The target is a GNAT family acetyltransferase from Bacillaceae, and the sequence used may represent just one domain of it. The site spans a helical stretch, several strands and their adjoining loops, and the binder is a 125-residue nanobody. Nothing here is measured: all structures and effects on binding are computed predictions.

Target sequence: MEVKSARLKLFPVTLDLAQTLMKNSLAFYYKFQLPWNKNWPHDGLRALLPMYAERLENNPEELGFGPWVIIDLEEEHVIGDIGFKGLPDEDGNIEVGYHIVASERNFGFASEAVDALCQWAFRQENVKGIEAQCDKGNIPSQKVLINNGFNHTGRSQDILVFKKDKTPKDHKQNTFHEGI

Starting binder: EVQLVESGGGLVQPGGSLRLSCAASGFSISDYGSSWVRQAPGKGLEWIGRISSGGSTEYNPSLKSLVTISRDNSKNTLYLQMNSLRAEDTATYYCARSYDTLRKDSLFYWWLDYWGQGTTVTVSS

Computed backbone of the complex, before any changes:
Amino acid sequence: MEVKSARLKLFPVTLDLAQTLMKNSLAFYYKFQLPWNKNWPHDGLRALLPMYAERLENNPEELGFGPWVIIDLEEEHVIGDIGFKGLPDEDGNIEVGYHIVASERNFGFASEAVDALCQWAFRQENVKGIEAQCDKGNIPSQKVLINNGFNHTGRSQDILVFKKDKTPKDHKQNTFHEGI
Amino acid sequence: EVQLVESGGGLVQPGGSLRLSCAASGFSISDYGSSWVRQAPGKGLEWIGRISSGGSTEYNPSLKSLVTISRDNSKNTLYLQMNSLRAEDTATYYCARSYDTLRKDSLFYWWLDYWGQGTTVTVSS
């Protein structure tokens, strides 16, 4: 299971990969022949891996609805991670989050990864909407979400809530053909 | 600048109790989810539990009977109360910040973005 964009390759954290990262993150870099980056995986991702691995072992269908690795397609180095906070709920909603390694920020990688992964998610049968959160002071992340077609839907004090609904069509191509 | 500073670690006898503190600055703890995470010597990170922005708590089932998470919004401080401590509870204890989940069920896929430096607890007789 793999997703590509113009510059990026995304693949889900499989059970094997989660177990590799929990034991020794250097083994990941060796296995994938990638330049070592001491800043990935970050502590937040590592803290979640034991619970994610256990869930994935018991519920293999959760693959793709957890963390994904972001790789530069041409230079083949780690950009960061992106992913979902579990399977779609009863309304068909999932929640997305991402973390770009600091040295890789400000190249449009977050926006490109969000676009590619959201397109993958909406092709899944039970996904109808994608939600996200960011701080109201985090203007770059707000722009990423807005430029990806997320709409502001709510707020809790200093945190903004966004949602992208599944569109019935891609970018309006069929609605403007006259004589059909 | 977002900062989290743990304190209250130290030596405690088996069966004893200890309360850890996490002082937050640069944000209001009432606006975010907050977690306690620990790492025993030579072991991986273990999530202990969290308190939501609204004050609801959730715990790692294996630790639920031993710990209580609370906070004091007026002091912008998170607490971890630990009771009936055992040698296996020897660890460095961290607090960390996240957003609340938008889902109603208990899924552990939180993005912990800011962490403290930790405070060490040693349980030994």
């Amino acid at each position: 299971m793999e997703v590509k964009s113009a510059r990026l390759k995304l693949f889900p954290v499989t059970l094997d990969l989660a177990q590799t990262l929990m034991k020794n993150s250097l083994a990941f870099y060796y296995k994938f022949q990638l330049p070592w980056n001491k800043n990935w995986p970050h502590d937040g991702l590592r803290a979640l891996l034991p619970m994610y691995a256990e869930r994935l072992e018991n519920n293999p269908e959760e693959l793709g609805f957890g963390p994904w690795v972001i790789i530069d397609l041409e230079e083949e180095h780690v950009i960061g991670d992106i992913g979902f906070k579990g399977l779609p709920d009863e309304d068909g909603n999932i929640e997305v989050g991402y973390h770009i390694v600091a040295s890789e920020r400000n190249f449009g990688f977050a926006s490109e990864a969000v676009d590619a992964l959201c397109q993958w998610a909406f092709r899944q049968e039970n996904v109808k909407g994608i939600e996200a959160q960011c701080d109201k002071g985090n203007i770059p992340s707000q722009k990423v979400l807005i430029n990806n077609g997320f709409n502001h839907t709510g707020r809790s004090q200093d945190i903004l809530v966004f949602k992208k609904d599944k569109t019935p069509k891609d970018h309006k191509q069929n609605t403007f053909h006259e004589g059909i | 600048e977002v900062q989290l500073v743990e304190s209250g670690g130290g030596l405690v006898q088996p069966g004893g109790s200890l309360r850890l503190s996490c002082a937050a600055s640069g944000f209001s703890i009432s606006d975010y989810g907050s977690s306690w995470v620990r790492q025993a010597p030579g072991k991986g990170l273990e999530w202990i539990g969290r308190i939501s922005s609204g004050g609801s708590t959730e715990y790692n089932p294996s630790l639920k009977s031993l710990v209580t998470i609370s906070r004091d919004n007026s002091k912008n401080t998170l607490y971890l109360q630990m009771n009936s401590l055992r040698a296996e509870d020897t660890a460095t204890y961290y607090c960390a910040r996240s957003y609340d989940t938008l889902r109603k069920d208990s899924l552990f896929y939180w993005w912990l973005d800011y962490w403290g430096q930790g405070t060490t607890v040693t349980v030994s007789s």

Numbering runs sequentially along each chain and follows no antibody scheme. The target's helical stretch includes A47, L48, M51 and R55, its strands carry D81, E95, E131 and Q133, and its loops supply K85, Q157 and D158. Each round alters the binder and compares the variant with its parent, the best design so far.

The first round makes T101S in CDR3, and affinity is estimated to be close to that of the starting design. Threonine only grazes target E95 and Q133, and serine still grazes E95, so the lost methyl group appears to matter little. The substitution is not kept.

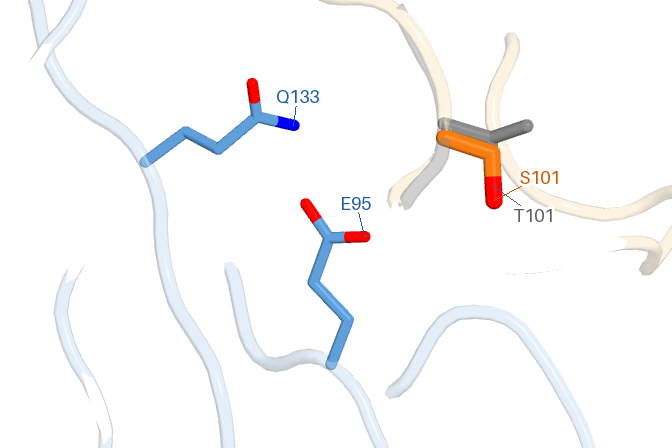
T101S beside target E95 and Q133, with the old side chain gray, the new one orange and target residues blue. The close-ups each come from a single predicted structure, whose polar contacts are dashed; the text counts only contacts that most of the models share.

The Y99S variant is predicted to engage the target far less strongly. This CDR3 tyrosine lies against target Q133, C134, D135 and I159 and hydrogen-bonds to the D135 backbone. Serine, probably too short to span that surface, keeps none of these contacts, and binder Y32 also loses its bond to D135. Tyrosine stays.

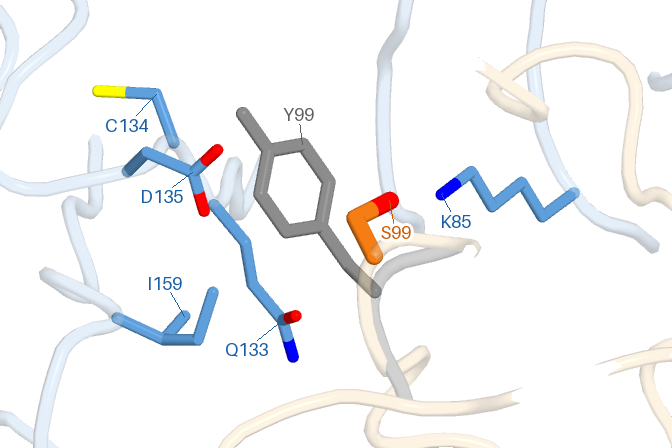
Y99S with target Q133, C134, D135 and I159.

With W111L, also in CDR3, predicted binding drops sharply. Tryptophan rests on target G83, K85 and G97, where the glycines may leave room for a broad, flat ring. The leucine variant cannot be placed reliably, so its contacts are unknown, and it is discarded.

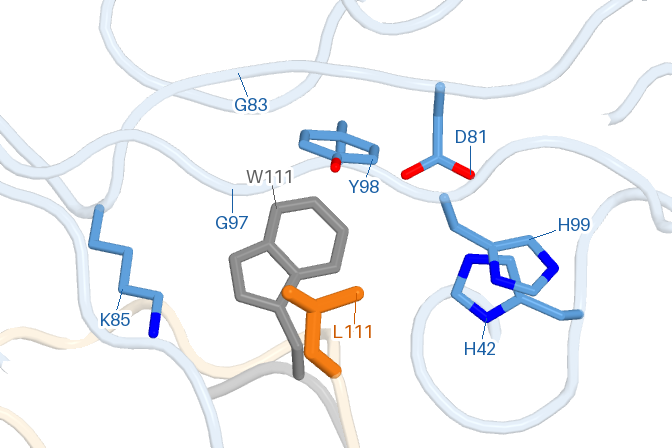
W111L with target G83, K85 and G97.

The variant combining D31T and W111E is expected to bind about as strongly as the starting design. In CDR1, threonine removes a negative charge near target D158 and hydrogen-bonds to Q157. Glutamate trades the tryptophan's packing for a salt bridge with target K85, but sits near the like-charged E95. Gains and losses may cancel, and neither substitution is kept.

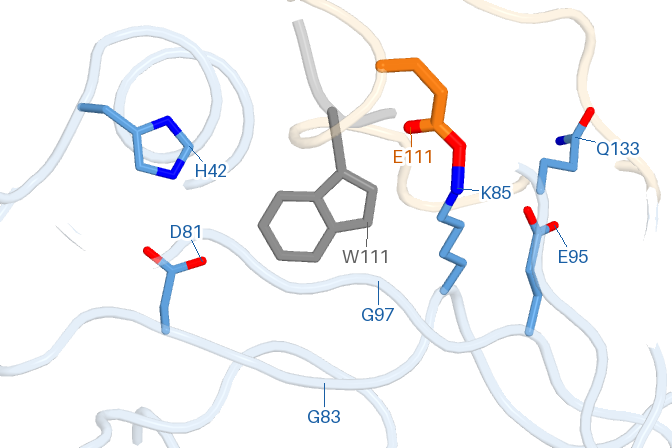
W111E with target G83, K85, E95 and G97.

The CDR3 pair R103V and F108W is classed by prediction as strongly affinity-reducing. The arginine hydrogen-bonds to the backbone of target L87, whereas the phenylalanine has no stable partner. Without a dependable structure for the variant, the loss cannot be traced to either substitution. The starting design stands.

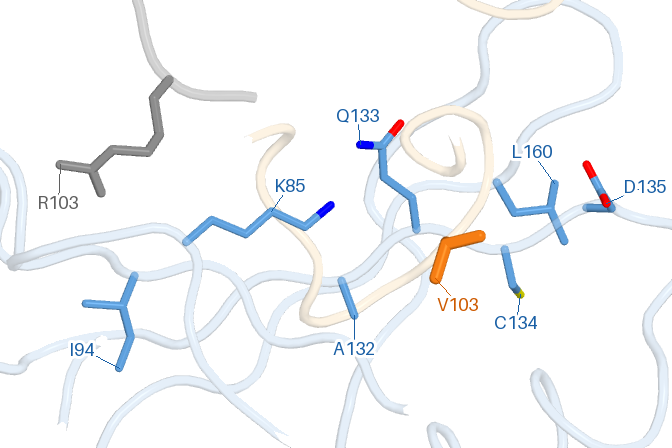
R103V, with the variant overlaid on the earlier pose, near target K85, I94 and Q133.

For D31S with F108P, affinity is estimated to be higher than that of the starting design. Serine removes the charge beside target D158 and hydrogen-bonds to Q157. Proline, unlike phenylalanine, settles against target L48 and M51, while binder L107 gains contact with target L48 and Y52. Relieved repulsion and better hydrophobic packing could each contribute, despite a lost salt bridge between binder R97 and target D135. This variant becomes the best design so far.

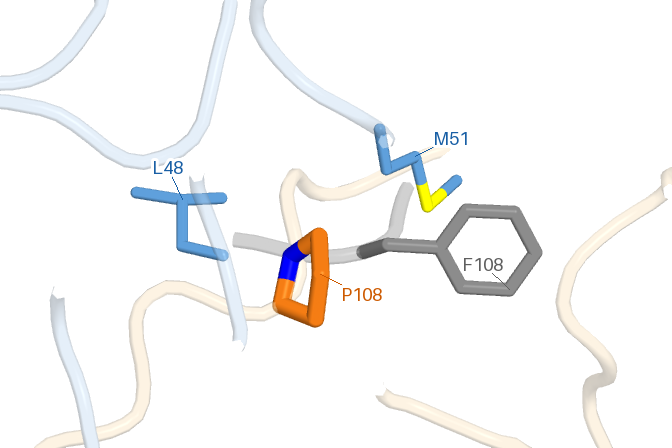
F108P with target L48 and M51.

The variant carrying L107I and W111V is modelled as engaging the target far less strongly than this new parent. Isoleucine keeps the backbone bond to target K85 and the contact with R55, but loses packing against L48, Y52 and K85. Valine gives up the tryptophan's hold on target K85, G97, Y98 and H99. Either loss could be responsible, and both substitutions are dropped.

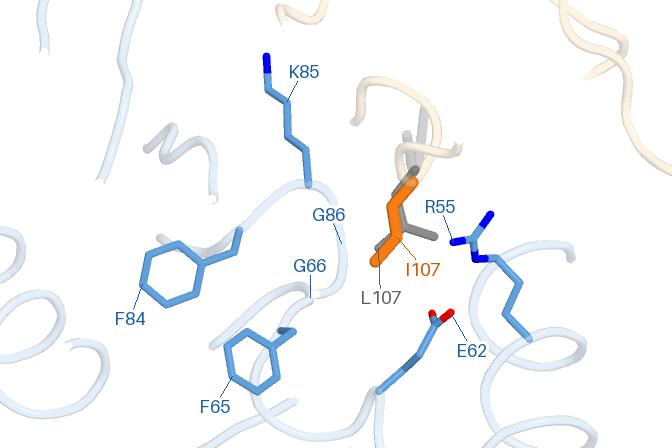
L107I with target R55, F84 and K85.

With S31D and E58N, predicted binding falls steeply. Aspartate forfeits the hydrogen bond to target Q157 and returns an acid to the neighbourhood of D158. Binder position 58, in CDR2, has no persistent contact in either form. Position 31 is thus the likelier cause, although it is not isolated, and the pair is rejected.

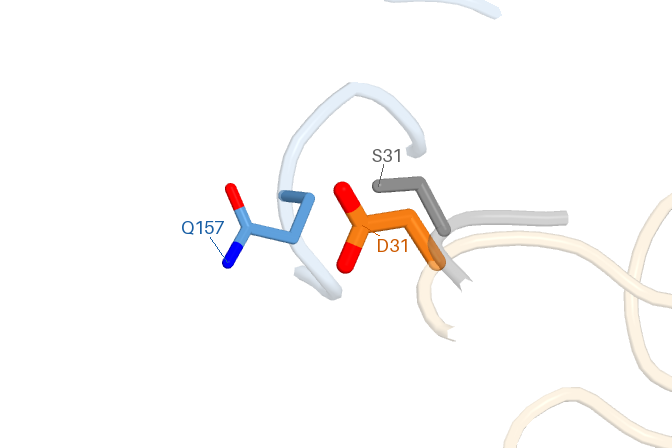
S31D with target Q157.

The S30Y variant is expected to bind about as strongly as the best design so far. Serine brushes target Q157, and tyrosine bonds to it through its own backbone, so the ring seems to add little. Serine is retained.

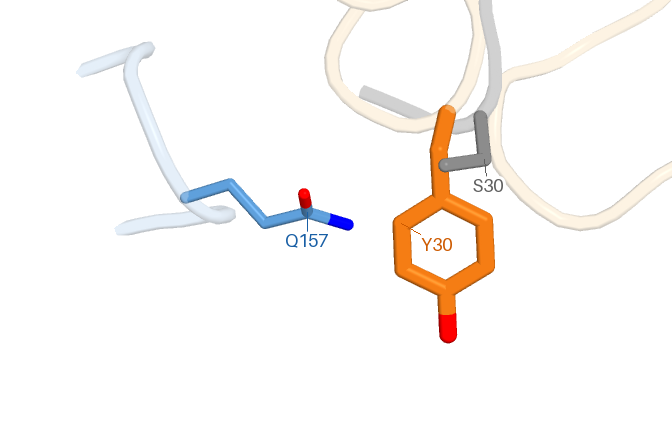
S30Y with target Q157.

S106Y, in CDR3, is predicted to be affinity-reducing. Serine lightly touches target R55 and K85. Tyrosine presses against K85, but binder L107 loses contact with target L48, suggesting that the added bulk disturbs a useful neighbour. It is not carried forward.

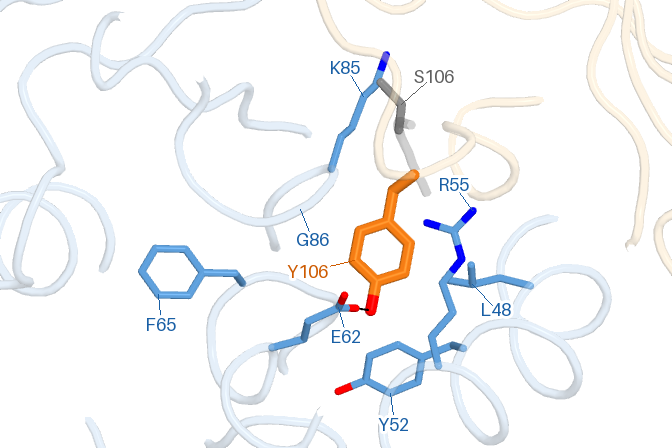
S106Y with target L48, R55 and K85.

For R103F with P108V, estimated affinity is far lower than that of the best design so far. The pair removes an arginine bonded to the backbone of target K85 and L87 and a proline seated on L48 and M51. No reliable pose emerges to show which matters more, and both parent residues stay.

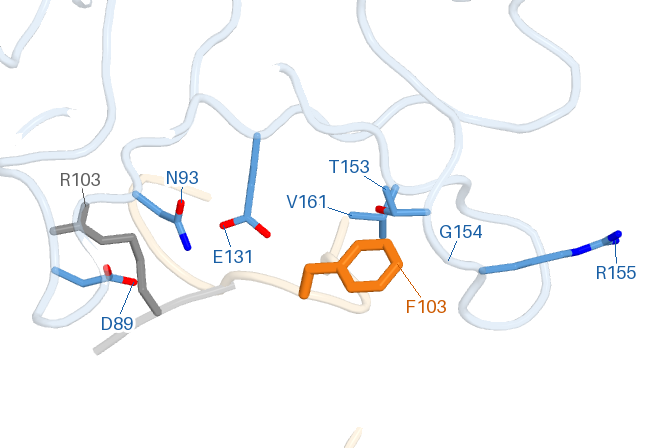
R103F, with the variant overlaid on the earlier pose, near target D89, N93 and E131.

The S31Y and Y99H variant is computed to engage the target about as strongly as its parent. Tyrosine at 31 contacts target Q157 without serine's hydrogen bond. Histidine preserves packing on target Q133, C134 and I159 and bonds to D135, which suggests that a polar ring can serve at 99 where serine cannot. The pair is not adopted.

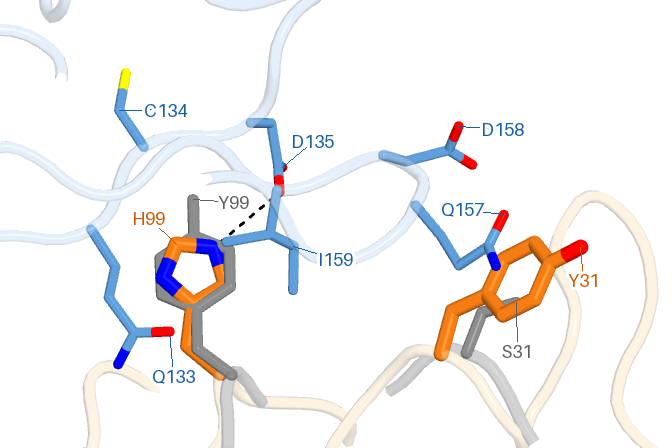
Y99H and S31Y with target Q133, D135, Q157 and I159.

With L102H, predicted binding goes down. This CDR3 leucine lies across target E95, E131, Q133 and V161, whereas histidine finds no lasting contact. Although largely polar, the patch may offer mainly the carbon portions of its side chains, which suit leucine. The parent is kept.

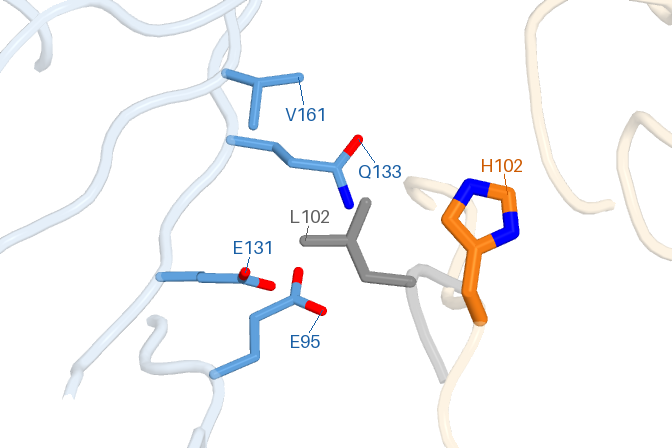
L102H with target E95, E131, Q133 and V161.

The W110Y variant is expected to bind less strongly. This CDR3 tryptophan only skims target K85, while tyrosine hydrogen-bonds to target D81, I82 and G97 and lies against Y98 and H99. These richer contacts do not explain the decline, and tryptophan remains.

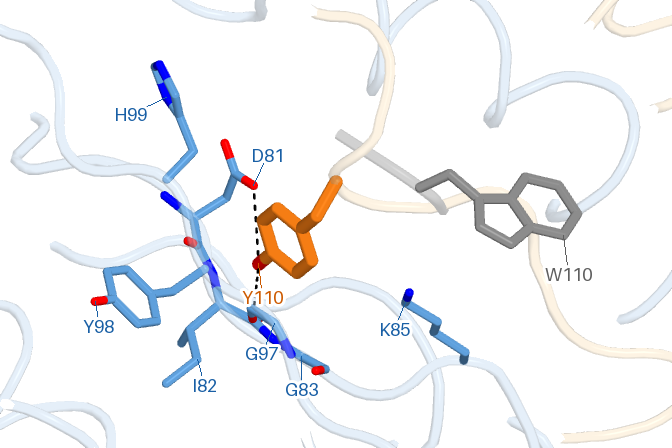
W110Y with target D81, I82, G97, Y98 and H99.

L102V is classed by prediction as affinity-reducing. Valine still meets target E131 but loses leucine's contacts with E95, Q133 and V161. Taken with the histidine result, this suggests that the position needs reach as well as hydrophobicity. Leucine stays.

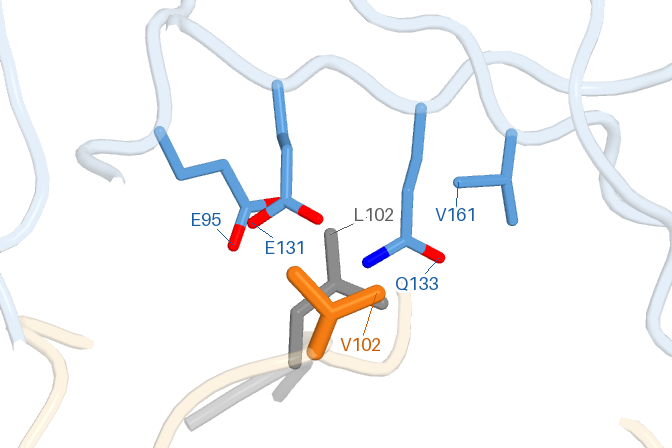
L102V with target E95, E131, Q133 and V161.

For I29F with S34M, affinity is estimated to exceed that of the best design so far. Neither CDR1 position makes sustained contact with the target before or after, so any effect is presumably indirect, perhaps through loop shape. The hydrogen bond to target Q157 passes from binder S31 to S30, and binder R103 gains a salt bridge with target E131. Both substitutions are carried forward.

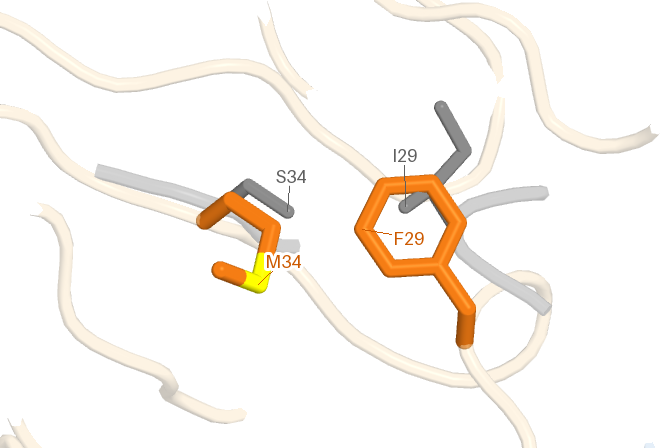
I29F and S34M, with no target residue close enough to be drawn.

The Y109P variant is predicted to engage the target more strongly than that new parent. Tyrosine contacts target L48, P67 and G83 and bonds to D81, while proline has no stable partner. Elsewhere, binder W110 now meets target G66, binder S106 meets target K85, and binder R103 bonds to the backbone of target N93. Proline may favor a CDR3 shape that seats its neighbours better, and it is kept.

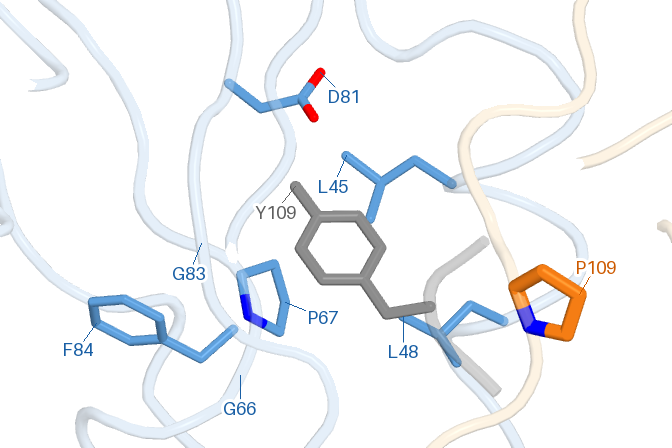
Y109P with target L48, G66, P67, D81 and G83.

The best design overall carries I29F, D31S, S34M, F108P and Y109P. It is predicted to bind far better than the start, with a confidently modelled interface.

Final binder: EVQLVESGGGLVQPGGSLRLSCAASGFSFSSYGMSWVRQAPGKGLEWIGRISSGGSTEYNPSLKSLVTISRDNSKNTLYLQMNSLRAEDTATYYCARSYDTLRKDSLPPWWLDYWGQGTTVTVSS

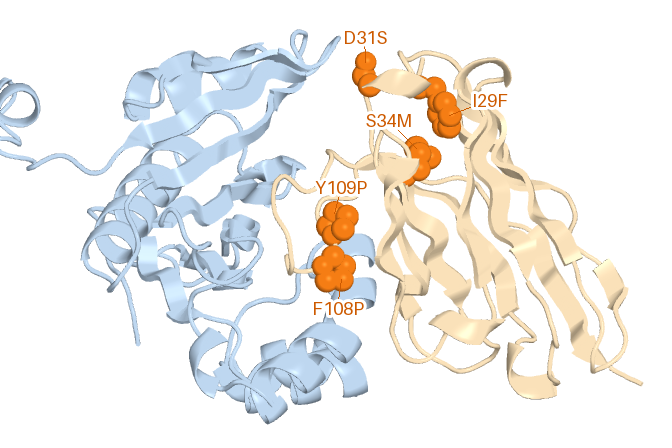
The final complex, with the target pale blue, the binder pale orange and side chains that differ from the start as orange spheres.

The predictions favor an interface carried mainly by CDR3. They point to a hydrogen-bonding ring at binder position 99 against target Q133 to D135, and leucine at 102 across target E95, E131 and Q133. In the final model, binder R103 pairs with target D89 and E131, and the hydrophobic binder residues L107 and P108 cover the helical surface around target L48. Tryptophans at binder positions 110 and 111 lie over the glycine-rich surface around target G83, while framework V37, L45 and W47 rest on target A47.

Around this core, the predictions favor proline at binder position 109, the F29 and M34 pair, and an uncharged residue at 31 facing target Q157 and D158. They disfavor serine at 99, histidine or valine at 102, tyrosine at 106 or 110, smaller aliphatic residues at 111, and probably an acid at 31.